# Antibody Fv design against an EVE domain-containing protein

Target, an EVE domain-containing protein: MNYWLLKTEPEEYSWDDLIKDKKGIWDGVKGNQALNNISRIQIGDRVFIYHTGKERSIIGTAEITSDPYPDPTEKDNKYLVFQLVPTAKLERPVSLQKIKELANDDSDEEKDILKNWELVRQPRLSIVPVTYEQWKKVIDVSSNGSIR

Starting heavy (HC) and light (LC) variable domains, each numbered sequentially: VH: DVQLQESGPSLVKPSQTLSLTCSVTGDSLIAVFWSWIRKFPGNRLEYMGYVDPSDDAYYNPSLKSRISITRDTSKNQYYLDLNSVTTEDTATYYCANGQLGYWGQGTLVTVSA VL: DIVLTQSPATLSVTPGNSVSLSCRASQSVEQFLHWYQQKSHESPRLLIKYISELHSGIPSRFRGRGRGTRFRLSINSVETEDFGMYFCQQSFGPVDTFGGGTKLEIK

All structures and outcomes here came from structure prediction, and no binding was measured.

## The heavy-chain loops and the light-chain rim

Introduced together, HC L29K, HC Q99T and LC D96Y were predicted to impair binding severely. In the starting baseline, HC Leu29 in CDR-H1 lay against target Ala88, Leu90 and Ile139, a hydrophobic patch likely to disfavor lysine. HC Gln99 touched target Thr87, and LC Asp96 formed a salt bridge with target Lys22. The variant could not be docked reliably, and blame could not be apportioned.

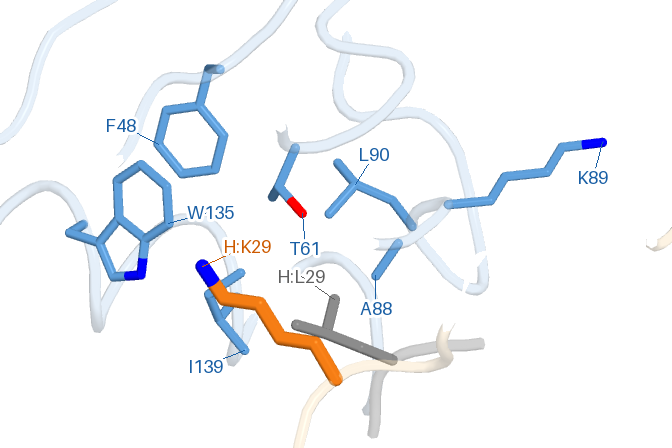
HC L29K overlaid on the baseline pose near target Ala88, Leu90 and Ile139, with the old side chain gray, the new one orange and the target blue. Only one of the repeated predictions is pictured each time, with dashes for its possible hydrogen bonds; a bond that most other predictions lack is treated as absent in the text.

The HC D52L and LC E30W replacements sharply reduced predicted affinity. HC Asp52 in CDR-H2 had rested on target Ile19, while LC Glu30 only grazed target Gln83. Both acids became hydrophobic residues, but with no dependable pose, the cause of the loss stayed unclear.

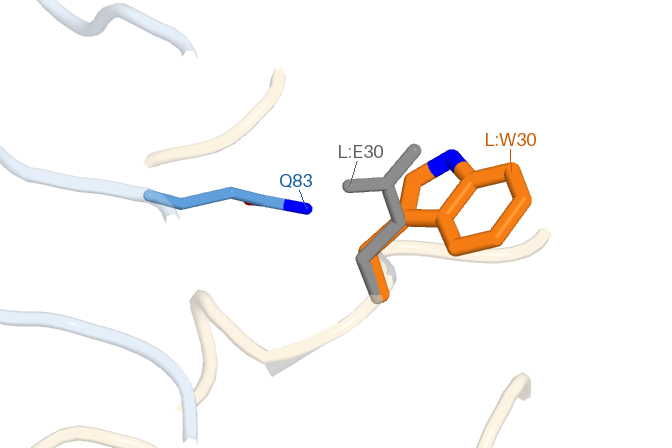
LC E30W overlaid on the baseline pose beside target Gln83.

## CDR-L3 and the Lys22–Lys23 loop

The modelled interaction suffered in the LC P94E variant. Neither residue at this CDR-L3 position held a steady target contact, so contacts did not explain the decline. Proline may have helped shape the loop.

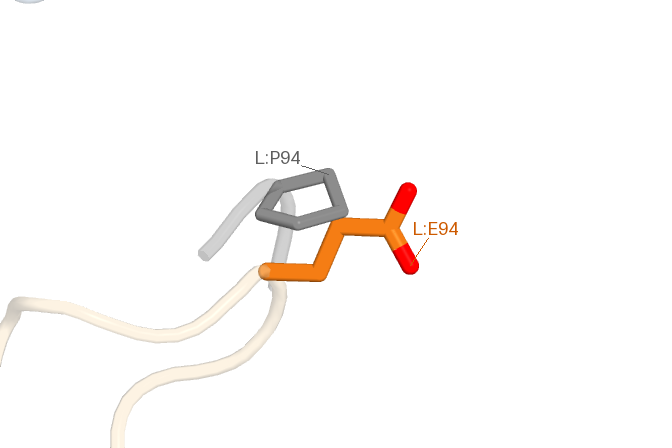
LC P94E, with no target residue close enough to draw.

The predicted effect of LC F32N with LC F92W was a steep fall in target engagement. LC Phe32 in CDR-L1 had packed against target Lys23 and Thr65, and LC Phe92 met Lys23 through packing and a backbone hydrogen bond. No convincing pose remained. Losing one ring or enlarging the other could have disturbed the fit around the lysine.

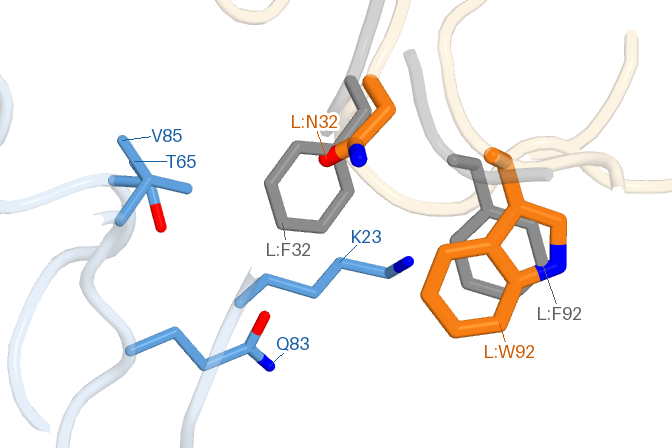
LC F32N and F92W overlaid on the baseline pose near target Lys23 and Thr65.

Incorporating LC D96Y alone greatly lowered expected affinity and left the binding mode uncertain. Tyrosine could not reproduce the salt bridge to target Lys22, and its bulk may also have crowded CDR-L3. This replacement could by itself have accounted for the first variant's decline.

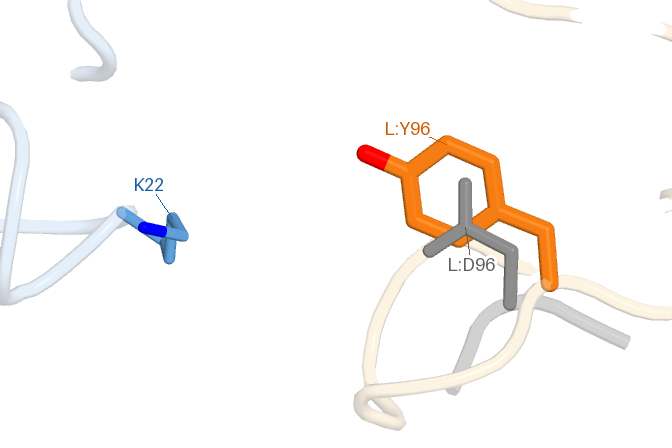
LC D96Y beside target Lys22.

## The Glu63 strand and neighboring loops

When introduced into CDR-L2, LC Y50Q was predicted to impair binding heavily. The tyrosine had covered target Ile43, Glu63 and Thr65 and hydrogen-bonded to Glu63. Glutamine can hydrogen-bond but lacks a broad, rigid face, so the absence of a credible pose suggested that the ring mattered.

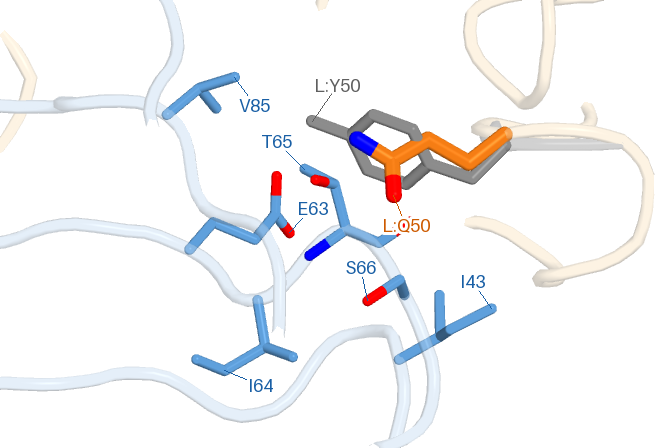
LC Y50Q overlaid on the baseline pose near target Ile43, Glu63 and Thr65.

The HC Y50I replacement greatly reduced computed affinity, leaving no reliable pose. This CDR-H2 tyrosine had only brushed target Lys22, too little to explain the loss. It may have supported nearby loops in a way that a shorter, branched side chain could not.

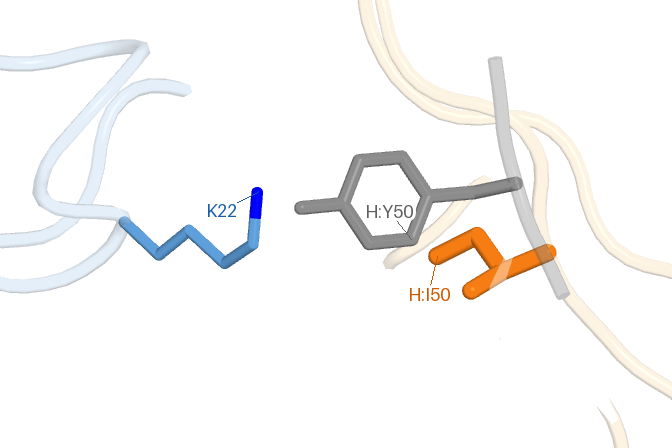
HC Y50I beside target Lys22.

The predicted interaction suffered badly in the LC S91Y and LC P94A variant, which could not be placed with confidence. LC Ser91 had made marginal contact with target Lys23, and LC Pro94 had no steady partner. Added bulk or loss of the proline may have distorted CDR-L3.

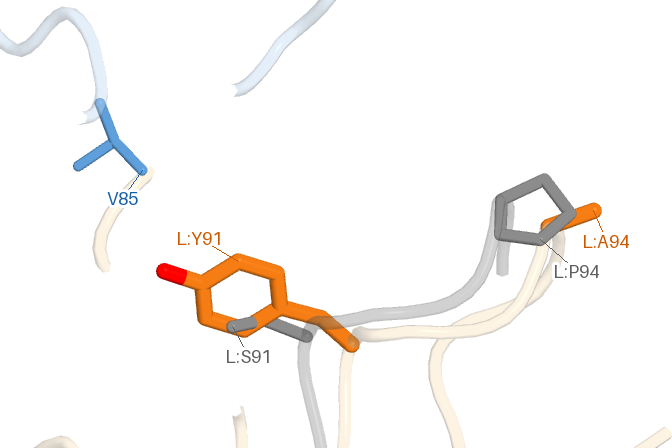
LC S91Y and P94A overlaid on the baseline pose near target Val85.

With HC D52N, LC F32Y and LC Y50F, modelled target engagement fell far below the baseline. These conservative replacements removed a charge beside target Ile19, added a hydroxyl near target Lys23 and Thr65, and deleted the hydroxyl bonded to target Glu63. That lost bond was a plausible cause, but the pose was unreliable and no replacement was isolated.

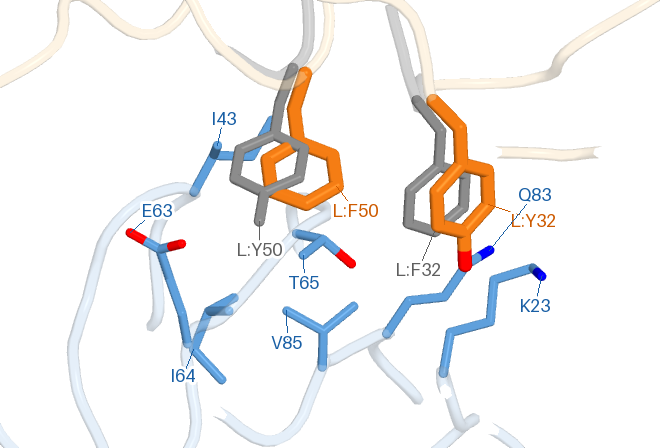
LC Y50F and F32Y overlaid on the baseline pose near target Lys23, Glu63 and Thr65.

## The Trp15 helix and the Lys89 strand

Incorporating HC G26V, HC P53Y and LC S52R raised predicted affinity, and all three entered the baseline. HC Pro53 in CDR-H2 had scarcely reached target Ile19. Tyrosine packed against target Ile19 and Lys89 and hydrogen-bonded to Trp15 and Asp16, apparently suiting a site with both polar and nonpolar groups. The other two positions had no steady contacts before or after, making HC Tyr53 the likeliest contributor, though it was not tested alone.

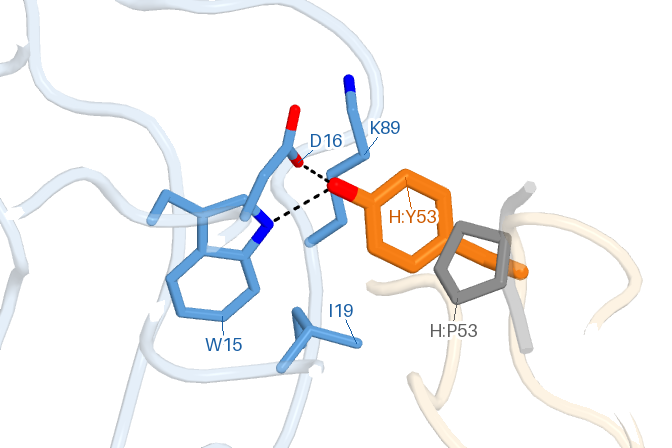
HC P53Y among target Trp15, Asp16, Ile19 and Lys89.

Introduced into this baseline, HC I30G and LC K49G were predicted to impair binding severely, and no dependable pose emerged. HC Ile30 had shared a backbone hydrogen bond with target Lys89, which glycine could still make, although it might loosen CDR-H1. At the LC framework position, glycine removed the lysine that packed against target Glu63 and formed a salt bridge with it.

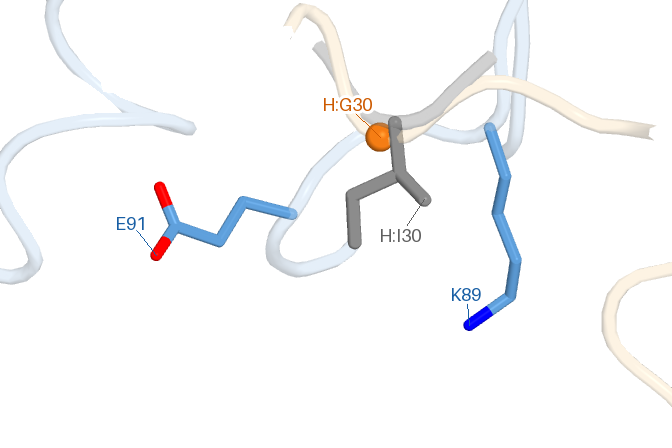
HC I30G near target Lys89 and Glu91.

The HC Y53F, LC Q31N and LC E53K replacements were roughly neutral for predicted affinity, and the baseline stood. HC Phe53 kept target Lys89 but lost the Ile19 contact and both hydrogen bonds. LC Asn31 retained the bond to the target Thr65 backbone, lost the one to Gln83, and packed against Ile43 in place of Thr65. LC Lys53 touched target Gly44 where glutamate had touched Ile43, and HC Tyr50 gained a hydrogen bond to target Lys22. Gains and losses may have cancelled.

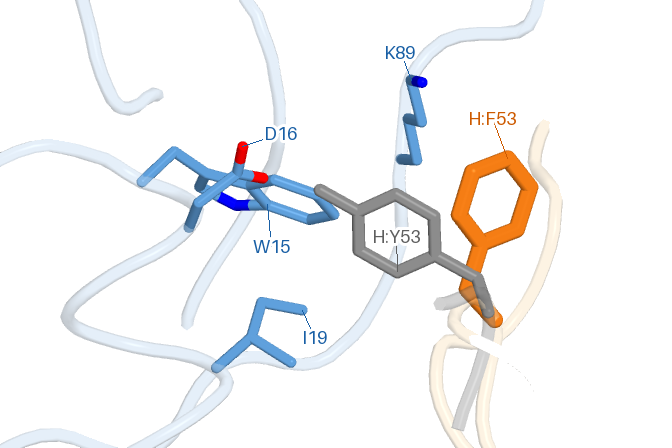
HC Y53F among target Trp15, Asp16, Ile19 and Lys89.

The modelled interaction suffered greatly in the HC V32A, HC Y53F and LC D96W variant, whose placement was uncertain. HC Val32 had nestled among target Trp15, Ile19, Pro86, Thr87 and Ala88, with a backbone hydrogen bond to Thr87, and alanine probably underfilled that site. HC Y53F again removed a bonding hydroxyl, but had just been tolerated in another combination. LC Asp96 had no steady contact in this baseline, so any harm from tryptophan may have reflected bulk more than a lost salt bridge.

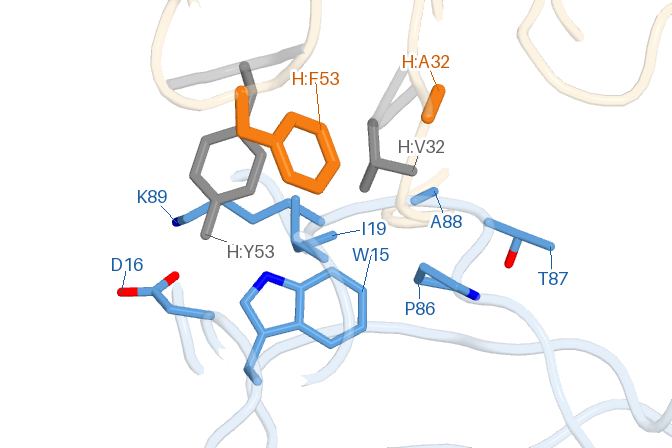
HC Y53F and V32A overlaid on the baseline pose near target Trp15, Ile19, Pro86 and Thr87.

## Ile43, Thr65 and the Gln83–Thr87 strand

The predicted effect of LC E53V was improved target engagement, and it joined the baseline. In CDR-L2, glutamate had touched only target Ile43, whereas valine packed against both Ile43 and Gly44. A compact nonpolar side chain probably matched this uncharged patch better. Elsewhere, LC Gln31 reached target Ile43, and target Lys22 gained a salt bridge with HC Asp52 while losing contact with HC Phe33.

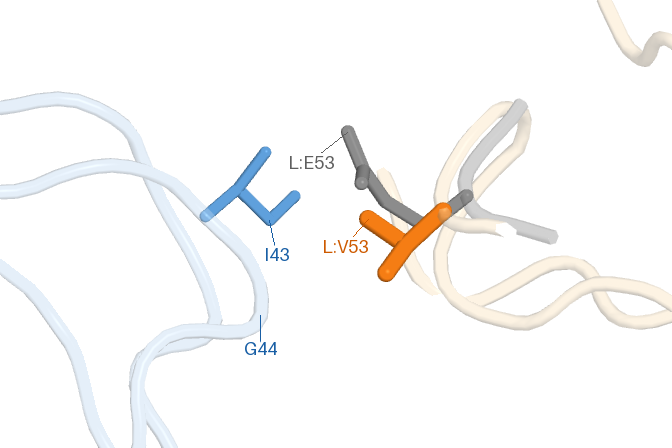
LC E53V beside target Ile43 and Gly44.

Incorporating HC Q99Y and LC F32Y boosted expected affinity, and both were carried forward. In CDR-H3, HC Tyr99 kept glutamine's hydrogen bond to the target Pro86 backbone and extended its packing from Thr87 to Val85 and Pro86. LC Tyr32 still lay against target Lys23 and Thr65 and added hydrogen bonds to Thr65 and Gln83. HC Phe33 picked up target Lys22 and Pro86, while the HC Asp52 salt bridge disappeared. Either tyrosine could have driven the gain, which suggested that LC F32Y was not the main problem in its earlier combination.

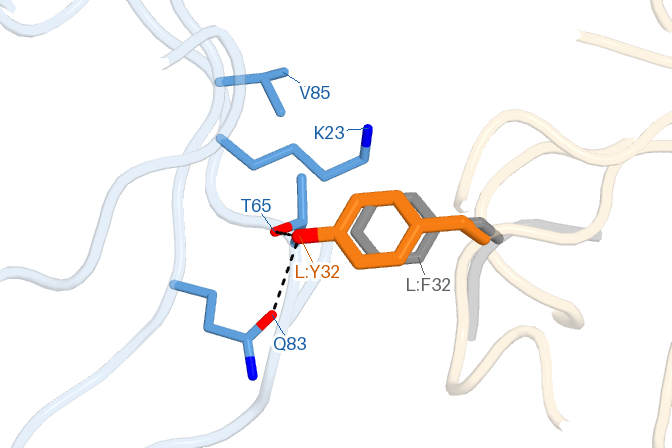
LC F32Y among target Lys23, Thr65, Gln83 and Val85.

When introduced together, LC Q31D and LC F92L were predicted to impair binding and were not kept. LC Gln31 in CDR-L1 had packed against target Ile43 and Thr65 and hydrogen-bonded to Gln83 and the Thr65 backbone. Aspartate, shorter and lacking an amide donor, kept only Ile43. LC Leu92 gained packing and a backbone hydrogen bond at target Lys23, which phenylalanine had by then only skimmed, so the glutamine's lost bonds were the likelier cause.

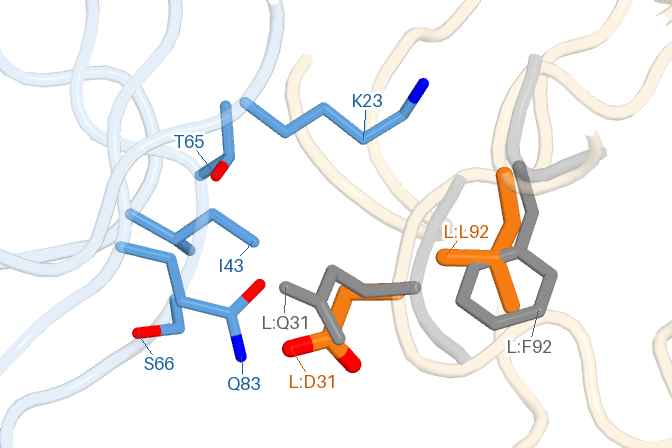
LC Q31D and F92L near target Lys23, Ile43, Thr65 and Gln83.

## The whole interface

The best design carried HC G26V, P53Y and Q99Y with LC F32Y, S52R and E53V. It had a confidently modelled interface and was predicted to bind far better than the starting Fv.

Its sequences were: VH: DVQLQESGPSLVKPSQTLSLTCSVTVDSLIAVFWSWIRKFPGNRLEYMGYVDYSDDAYYNPSLKSRISITRDTSKNQYYLDLNSVTTEDTATYYCANGYLGYWGQGTLVTVSA VL: DIVLTQSPATLSVTPGNSVSLSCRASQSVEQYLHWYQQKSHESPRLLIKYIRVLHSGIPSRFRGRGRGTRFRLSINSVETEDFGMYFCQQSFGPVDTFGGGTKLEIK

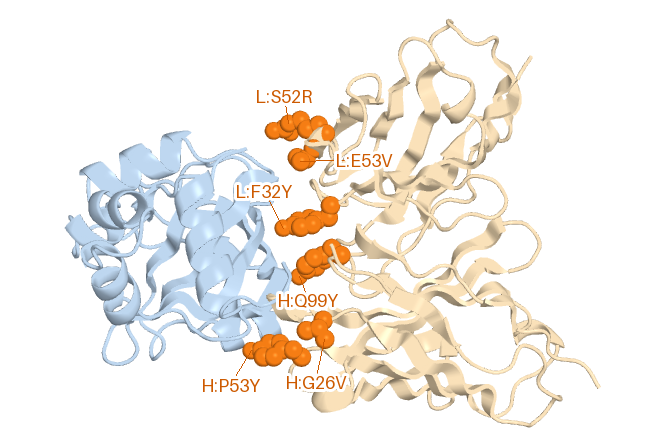
The final complex, with the target pale blue, the binder pale orange and side chains differing from the start as orange spheres.

On the heavy chain, the predictions favored hydrophobic HC Leu29 against target Ala88, Leu90 and Ile139, and HC Val32 between the Trp15 helix and Pro86–Ala88. Backbone bonds from HC Ile30 and Val32 secured that strand. The best design placed tyrosines at HC 53, by target Trp15 and Asp16, and HC 99, along Val85–Thr87, although the first hydroxyl was dispensable in one combination.

On the light chain, they favored LC Lys49 and Tyr50 at target Glu63, an amide at LC 31 and tyrosine at LC 32 around target Thr65 and Gln83, and small, nonpolar LC Val53 against target Ile43 and Gly44. LC Arg52 formed a salt bridge with target Asp67 in the final model, though its contribution was never isolated.

Single replacements argued against removing the tyrosine at HC 50 or LC 50, placing glutamate at LC 94, or putting a large aromatic at LC 96. Combined variants cautioned, less firmly, against charge at HC 29 or LC 31 and against shrinking HC Ile30, HC Val32, LC Lys49 or the ring at LC 32.